The target is human testicular acid phosphatase (ACP4): LPEGPLVFVALVFRHGDRAPLASYPMDPHKEVASTLWPRGLGQLTTEGVRQQLELGRFLRSRYEAFLSPEYRREEVYIRSTDFDRTLESAQANLAGLFPEAAPGSPEARWRPIPVHTVPVAEDKLLRFPMRSCPRYHELLREATEAAEYQEALEGWTGFLSRLENFTGLSLVGEPLRRAWKVLDTLMCQQAHGLPLPAWASPDVLRTLAQISALDIGAHVGPPRAAEKAQLTGGILLNAILANFSRVQRLGLPLKMVMYSAHDSTLLALQGALGLYDGHTPPYAACLGFEFRKHLGNPAKDGGNVTVSLFYRNDSAHLPLPLSLPGCPAPCPLGRFYQLTAPARPPAHGVSCHGPYEAAIPPAPVVP

The starting nanobody, numbered sequentially along its chain: ELQLVESGGGLVQAGGSLTVSCAASGDEFSYYEMGWSRQAPGKERELVAEIYRGGSTYYADTVKGRFTISRDNAKNTLYLQMNSLKPEDTAMYYCAAGYEGSSSDEWDHWGQGTQVTVSG

Folding the sequences together gives this model.
């Protein structure tokens, strides 16, 4: 089945390699952190810049026939969360995607490319719903109170106790998320050639990854995965579809929208698509939405447009083609709308304060 | 690891003002997103205010316009200025810290709390 030409692309990608977000008390590399991480904790590293430049070059090659190598503001829109690492990642990506506009070109050819952002507290599009969404917290509590989650947590009691001893980090409160912080520190250090502590064996790292996967599954998966998505990744998915709908309806020149964000953004979007694969998106991972005309077939649903997905999670390999459950690629746009509808916010919106009647049990009613 | 200690709670008349503080130690304060939550008797803990590394803030609708969150990274201290206090603001107020850049819906560190009682 031949695919027709591209007409619109949406890209969501994680920032590049960064310094650890935090250190744990007994971290053997803590004393030399200013030497190891000269830009500071949580900041994009030189490797992170390289990864994003590489991603941009991959995108340049992939879209050579679709997107001019010259940046045109009416054709491309770039939005980032308001973090140094995501803003810098967007700039490095754009240097690869539009090399003539990159810094270092002669001044007559160099052209700054705007990266749009909003304040962190206001970013409901790219930030996984935060502490300001009580309804999401109710849904998460349901998942974490489930027997399966509690049984896994109990099964790791011994491991978590040893982790406290090795790290000096208290795990009181939310032990699984705090365990993730240890994993993050270890992975960042390993990626930069630092020796891991003797206690951080492959078995320990595997257990930390299992803990992370359980916690992510509670955040984006069942129970009530679709309702969780309506408050999170479904918002972004709706925006992607709405941008294409506007382009198509109004004949706009917009060809590409790019979102520079976080692993949690990609996880939430994967959750909304039913495509979470059990793994955390690596640095510079990119999920792409490709809208194409469907040659020779006037489809009833969504005209002659199909949607194909790809996931680039390893620069050493070709991007993975993805398909929605129930719609093999290339998915007709109408079917794509239909299958994703439960995970997208309804037209009347969704409330972070929950369904009004369901949030508080009513007083008993005697017939 | 980061340690958080609240102070400044007490009894105050309705319409009055009070500042609660949170002293941080044991880690680099400036790397954390910070916030205040409160828990009234018989109710679930609720978010009151947040302040991010870049200085942007969030306020719950119930306190917007009356409360001001601020931080002093040089003193490793988080503040909540509470004005026009109402009896409904009576609660244990908790300082909390979270690592930046995550869509985490939980805080990583909590203080022990300071009681604020608004009489009426």
């Amino acid at each position: 089945l031949p695919e027709g030409p591209l007409v619109f692309v949406a890209l969501v990608f994680r920032h590049g390699d960064r310094a650890p977000l935090a250190s744990y008390p007994m971290d053997p590399h803590k004393e030399v952190a200013s030497t190891l991480w000269p830009r500071g904790l949580g900041q994009l590293t030189t490797e992170g810049v390289r990864q994003q430049l590489e991603l941009g070059r991959f995108l340049r090659s992939r879209y050579e026939a679709f997107l001019s190598p010259e940046y045109r503001r009416e054709e491309v829109y770039i939005r980032s969360t308001d973090f140094d690492r995501t803003l810098e990642s967007a700039q490095a990506n754009l240097a690869g995607l539009f090399p003539e506009a990159a810094p270092g070109s002669p001044e007559a050819r160099w052209r700054p490319i705007p990266v749009h952002t909003v304040p962190v507290a206001e970013d409901k599009l790219l930030r996984f719903p935060m502490r300001s969404c009580p309804r999401y917290h109710e849904l998460l509590r349901e998942a974490t109170e489930a027997a399966e989650y509690q049984e896994a947590l109990e099964g790791w009691t011994g491991f978590l106790s040893r982790l406290e001893n090795f790290t000096g980090l208290s795990l009181v409160g939310e032990p699984l998320r705090r365990a993730w912080k240890v994993l993050d520190t270890l992975m960042c250090q390993q990626a930069h050639g630092l020796p891991l502590p003797a206690w951080a064996s492959p078995d320990v790292l595997r257990t930390l990854a299992q803990i992370s996967a359980l916690d992510i599954g509670a955040h984006v998966g069942p129970p009530r995965a679709a309702e969780k998505a309506q408050l999170t990744g479904g918002i972004l998915l709706n925006a992607i579809l709405a941008n294409f709908s506007r382009v198509q309806r109004l004949g706009l020149p917009l060809k590409m929208v790019m979102y520079s964000a976080h692993d949690s953004t990609l996880l939430a979007l994967q959750g909304a698509l039913g495509l979470y694969d059990g793994h955390t998106p690596p640095y510079a991972a990119c999920l792409g939405f490709e809208f194409r005309k469907h040659l020779g077939n006037p489809a009833k649903d969504g005209g002659n447009v199909t949607v194909s997905l790809f996931y680039r999670n390893d620069s050493a390999h070709l991007p993975l083609p993805l398909s929605l459950p129930g719609c093999p690629a290339p998915c007709p746009l109408g079917r794509f709308y239909q299958l994703t509808a439960p995970a997208r916010p309804p037209a009347h919106g969704v409330s972070c304060h929950g369904p009004y009647e369901a949030a508080i049990p009513p007083a008993p009613v005697v017939p | 690891e980061l340690q958080l200690v609240e102070s400044g709670g007490g009894l105050v008349q309705a319409g009055g003002s009070l500042t609660v503080s949170c002293a941080a130690s044991g880690d680099e304060f400036s790397y954390y997103e910070m916030g205040w939550s409160r828990q009234a008797p018989g109710k679930e803990r609720e978010l009151v205010a947040e302040i991010y590394r870049g200085g942007s803030t969030y306020y719950a609708d119930t306190v917007k316009g009356r409360f001001t969150i601020s931080r002093d990274n040089a003193k490793n201290t988080l503040y909540l200025q509470m004005n026009s206090l109402k009896p409904e603001d009576t609660a244990m107020y908790y300082c909390a810290a979270g690592y930046e850049g995550s869509s985490s819906d939980e805080w990583d560190h909590w203080g022990q709390g300071t009681q604020v009682t608004v009489s009426g």

Nothing here was measured; every structure and every effect on binding is a model's prediction.

The first candidate carries Trp107Phe, in the binder's CDR3 loop, where the tryptophan rests against target Arg131. The variant is predicted to engage ACP4 about as strongly as the starting design, which remains the baseline. Phenylalanine still meets Arg131, so a smaller ring appears sufficient.

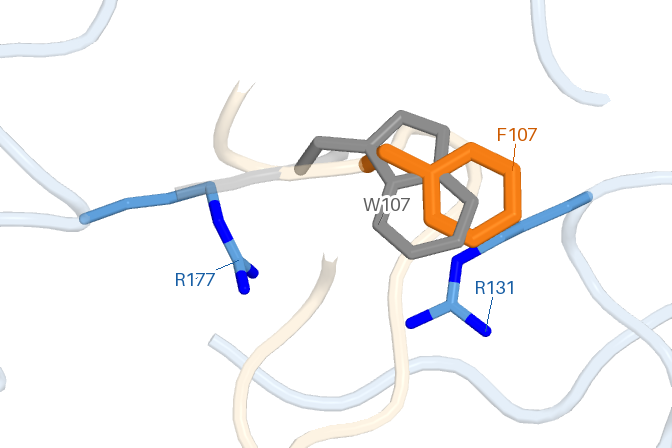
Trp107Phe, with the old side chain gray, the new one orange, and target Arg131 and Arg177 blue. The close-ups each come from a single predicted structure, whose polar contacts are dashed; the text goes by what most predictions agree on, which may be fewer bonds.

Next is Ser102Asp + Ser103Tyr, also in CDR3. Ser102 only grazes target Arg127 and Ser264, while Ser103 touches Phe128 and hydrogen-bonds to Ser264. The change seems to help in the model and becomes the baseline. Asp102 forms salt bridges with target Arg14, Arg18 and Arg85 and hydrogen bonds with His15 and His262. Those positive charges probably outweigh repulsion from the target's nearby Asp263. Tyr103 settles against target Trp180, Asp215, Ile216 and His219, adding hydrogen bonds. Either mutation could drive the gain.

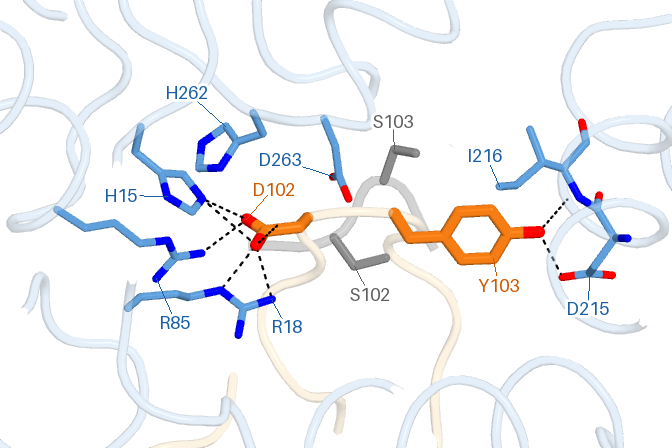
Ser102Asp + Ser103Tyr among target residues including Arg18, Arg85, Asp215 and Ile216.

Asp102Val + Ser104Tyr replaces that salt-bridging aspartate and a serine hydrogen-bonded to target Arg177. The variant shows slightly poorer predicted binding and is dropped. Val102 touches only target Leu21, while Tyr104 reaches Pro129, His219, Val220 and Ser264. The new ring may partly offset the lost salt bridges.

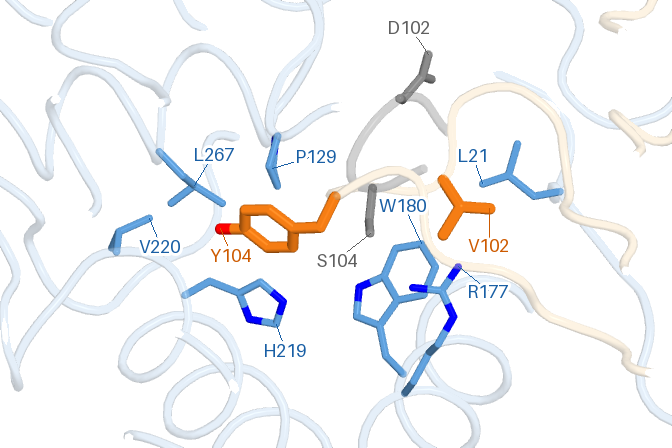
Asp102Val + Ser104Tyr with target Leu21, Pro129, His219 and Val220.

Asp105Glu lengthens a CDR3 acid that lies against target Arg131. Computed binding strength seems level with the baseline, which stays. Glu105 pairs with target Arg127, touches Met130 and bonds to Arg131 through its own backbone. The contacts don't explain why this brings no gain.

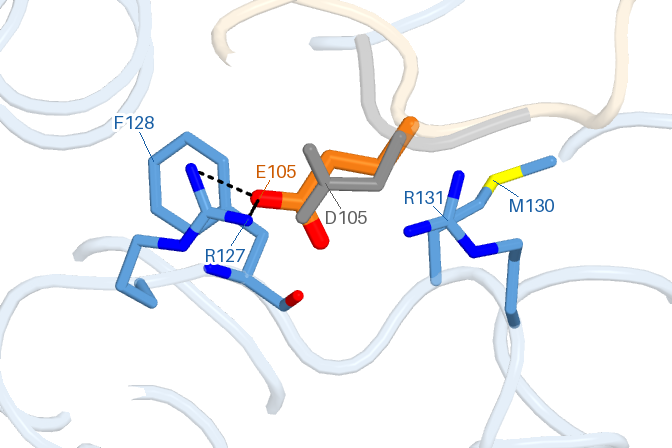
Asp105Glu beside target Arg127, Phe128, Met130 and Arg131.

Glu28Thr + Arg53Ser + Asp102Glu + Ser104Phe spans all three binding loops. Glu28 in CDR1 has no stable partner, and Arg53 in CDR2 sits near the like-charged target Arg85. Asp102 holds the arginine cluster, and Ser104 bonds to target Arg177. With these mutations, predicted binding improves, and all four join the baseline.

Glu102 keeps the salt bridges and rests against target Arg18 and Leu21. Phe104 nestles into a largely hydrophobic patch formed by target Phe128, Ile216, His219, Val220, Ser264 and Leu267. Thr28 and Ser53 make no lasting contact. Filling the patch and removing a repulsive charge are both plausible contributors, but this candidate cannot separate them.

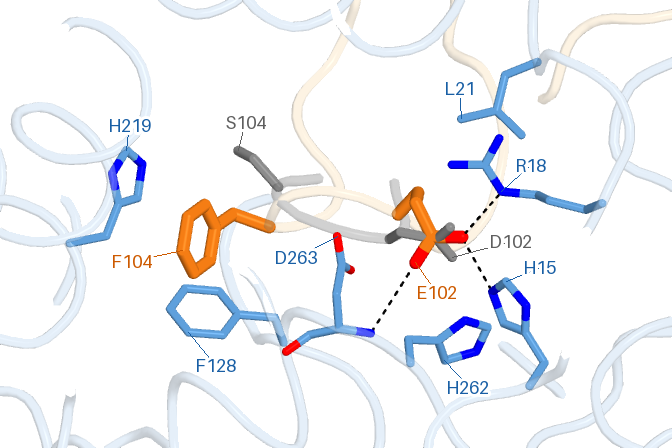
Asp102Glu + Ser104Phe with target Arg18, Leu21, Phe128 and His219.

Then comes Glu50Tyr + Gly98Trp + Glu100Leu + Glu106Gln + Trp107Tyr. Glu50 in CDR2 forms a salt bridge with target Arg131, which Trp107 leans on and Gly98 brushes. Glu100 contacts target Phe83 and Arg85, and Glu106 pairs with target Arg177. The variant is predicted to engage ACP4 less strongly than the baseline and is set aside.

The binder shifts, taking Tyr107 over to target Leu21, Ala22, Trp180 and Lys181. Trp98 now lies against Arg131, but that arginine loses its salt bridges to binder positions 33 and 50, and Gln106 has no charge to offer Arg177. Removing three acids from such a positive site is a likely cost.

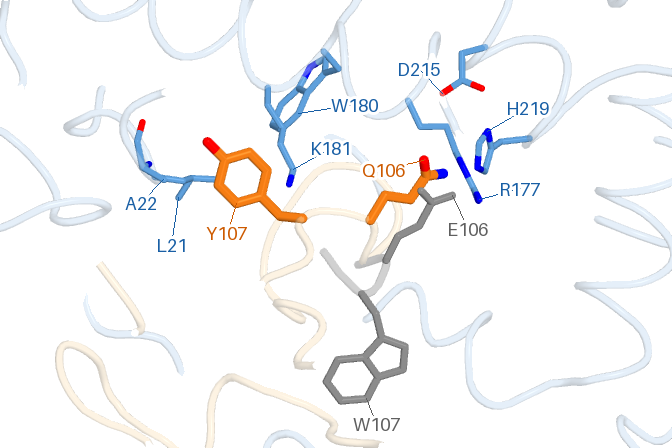
Glu106Gln + Trp107Tyr with target Leu21, Ala22, Arg177 and His219.

Gly98Asp + Tyr99Val + Gly101Thr + Trp107Glu stays within CDR3. Gly98 and Trp107 neighbor target Arg131, Tyr99 covers Leu21 and Ala22, and the Gly101 backbone bonds to His262. The change seems to hurt predicted binding, so the baseline stands. Asp98 gains salt bridges to target Arg131 and Lys181, and Glu107 still touches Arg131. However, Val99 retains only Leu21, and Thr101 trades the His262 bond for contact with target Leu21 and Trp180. Extra negative charge apparently cannot make up for a disturbed loop fit.

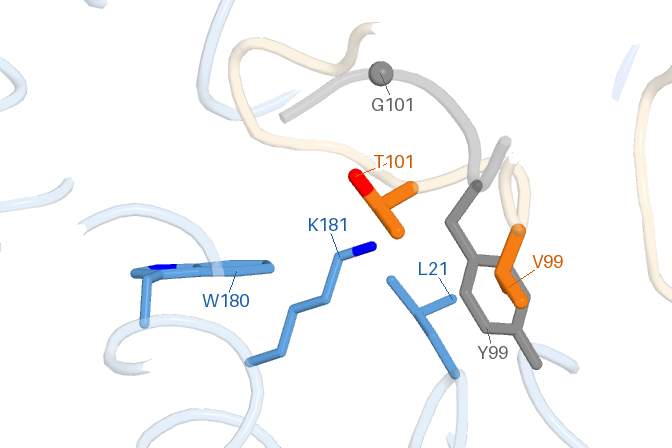
Tyr99Val + Gly101Thr near target Leu21, Trp180 and Lys181.

Asp27Ser + Tyr58Trp alters a CDR1 acid with no regular partner and a CDR2 ring resting on target Ala121. The variant shows essentially unchanged binding in the model and is not kept. Ser27 stays free and Trp58 meets the same alanine, so the larger ring seems to add little.

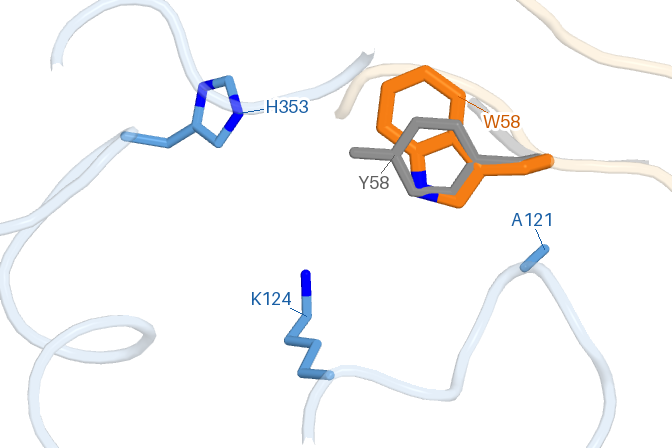
Tyr58Trp with target Ala121, Lys124 and His353.

Asp27Ser + Tyr58Trp + Trp107Phe repeats that pair and also shrinks the ring on target Arg131. Predicted binding strength seems level with the baseline, which is retained. Trp58 now only skims target Ala121, while Phe107 keeps the arginine contact, again suggesting that either ring serves at 107.

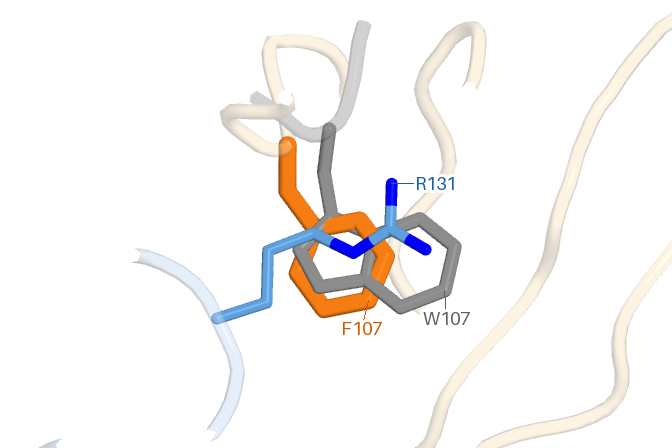
Trp107Phe beside target Arg131.

Asp27Ser + Tyr58Trp + Gly98Thr + Asp105Glu + Trp107Phe extends that trio. In the baseline, Gly98 grazes target Arg131, and Asp105 forms salt bridges with both Arg127 and Arg131. With all five, modelled binding improves slightly, and this becomes the baseline. Trp58 lies against target Ser132. Around Arg131, Thr98 makes only light contact, Glu105 keeps its salt bridge, Phe107 stays in touch and binder Glu50 adds packing. The contacts give no clear cause for the small gain.

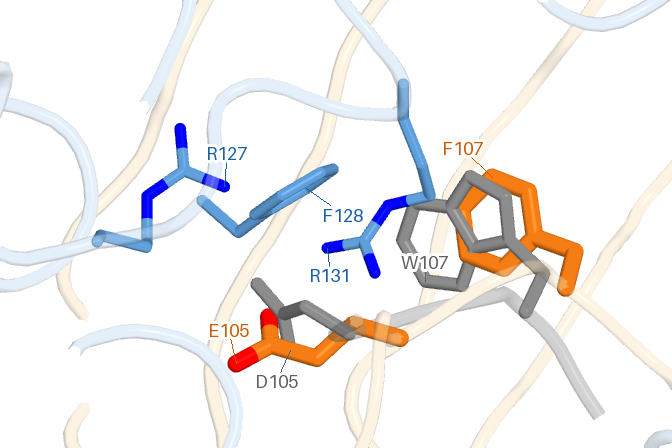
Asp105Glu + Trp107Phe with target Arg127, Phe128 and Arg131.

Thr98Gly + Phe104Trp removes the threonine skirting target Arg131 and enlarges the ring seated among Phe128, Ile216, His219, Val220 and Ser264. The variant is expected to engage ACP4 about as strongly as the baseline and is not adopted. Gly98 makes no stable contact, while Trp104 adds target Met130 and Leu267 and a hydrogen bond to His219. Losses elsewhere, including binder Glu105's salt bridge, may cancel these additions.

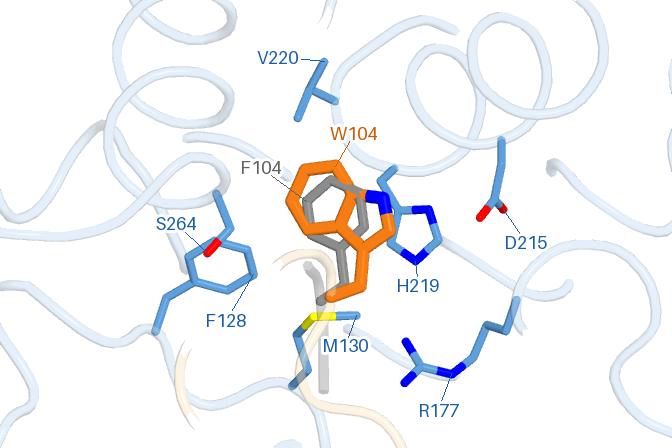
Phe104Trp among target Phe128, Met130, His219 and Val220.

Gly101Gln + Phe104Ile replaces the same ring, along with a glycine whose backbone bonds to target Arg85 and His262. The change seems to hurt in the prediction and is discarded. Gln101 loses both bonds and touches target Lys181, while Ile104 reaches only Arg177 and His219. As with threonine earlier, a side chain at 101 may displace the backbone, though poorer filling of the patch could matter as much.

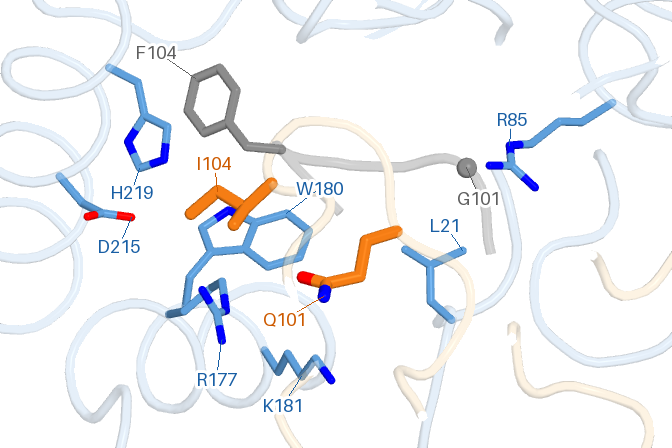
Gly101Gln + Phe104Ile with target Arg85, Arg177, Lys181 and His219.

Phe104Trp now appears alone, changing only the ring in the hydrophobic patch. The variant shows about the same predicted binding, leaving the baseline in place. Trp104 gives up target Phe128 but gains Met130, Leu267 and the His219 hydrogen bond. The patch seems to accept either ring, and the similar result with glycine at 98 suggests Thr98 matters little in this setting.

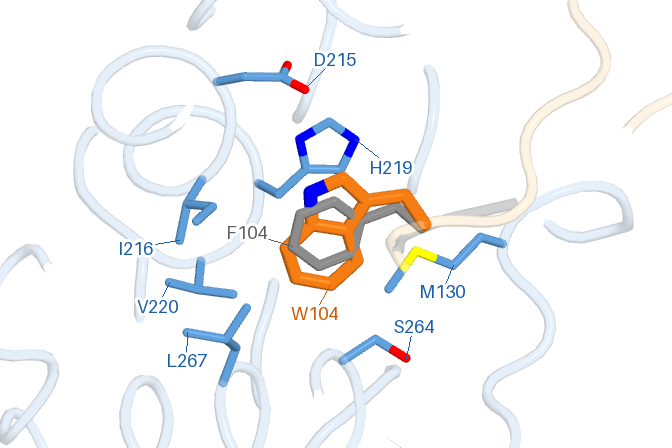
Phe104Trp with target Met130, Ile216, His219 and Leu267.

Tyr52Glu + Phe104Ser swaps two rings for polar side chains. Tyr52 in CDR2 lies against target Val120 and Ala121 and hydrogen-bonds to Arg127, while Phe104 occupies its patch. Predicted binding strength seems far lower than for the baseline, and the candidate is dropped. The model cannot place the binder reliably, so there are no new contacts to read. Losing two hydrophobic anchors together is a reasonable explanation, though neither can be blamed alone.

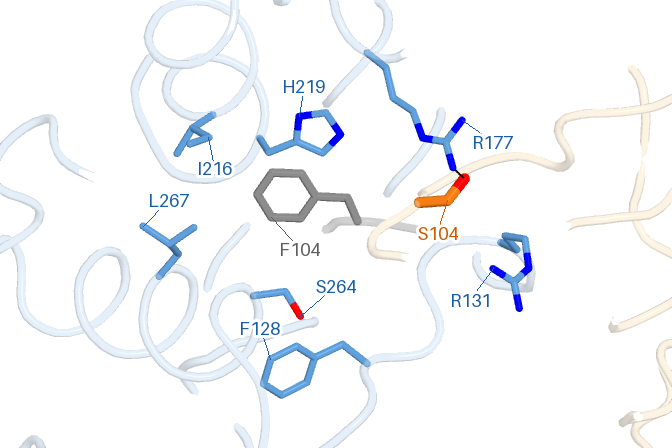
Phe104Ser with target Phe128, Ile216, His219 and Leu267.

The best design is therefore the baseline set by Asp27Ser + Tyr58Trp + Gly98Thr + Asp105Glu + Trp107Phe, which also inherits Thr28, Ser53, Glu102, Tyr103 and Phe104. It is predicted to bind far better than the start, with moderate confidence in the modelled interface.

Its sequence is: ELQLVESGGGLVQAGGSLTVSCAASGSTFSYYEMGWSRQAPGKERELVAEIYSGGSTWYADTVKGRFTISRDNAKNTLYLQMNSLKPEDTAMYYCAATYEGEYFEEFDHWGQGTQVTVSG

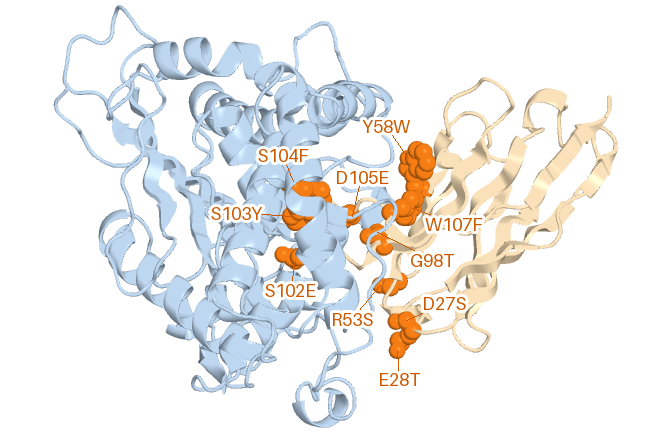
The final complex, with ACP4 pale blue, the binder pale orange and side chains that differ from the start as orange spheres.

Against ACP4, the predictions favor an interface built around binder positions 102 to 104. Position 102 suits an acid, aspartate or glutamate, facing target Arg14, Arg18 and Arg85. Tyrosine at 103 offers a ring to target Trp180 and Ile216 and a hydrogen bond to Asp215. Phenylalanine or tryptophan at 104 fills the patch around target Ile216, His219 and Val220.

Around that core, the favored designs keep glycine at 101 for its backbone bonds, and tyrosines at 52 and 99 over small hydrophobic target residues. They surround target Arg131 with acids at 33, 50 and 105 and an aromatic ring at 107. The warnings all come from combined mutations, but the predictions argue against stripping interface acids, adding a side chain at 101, or trading the rings at 52, 99 and 104 for nonaromatic residues.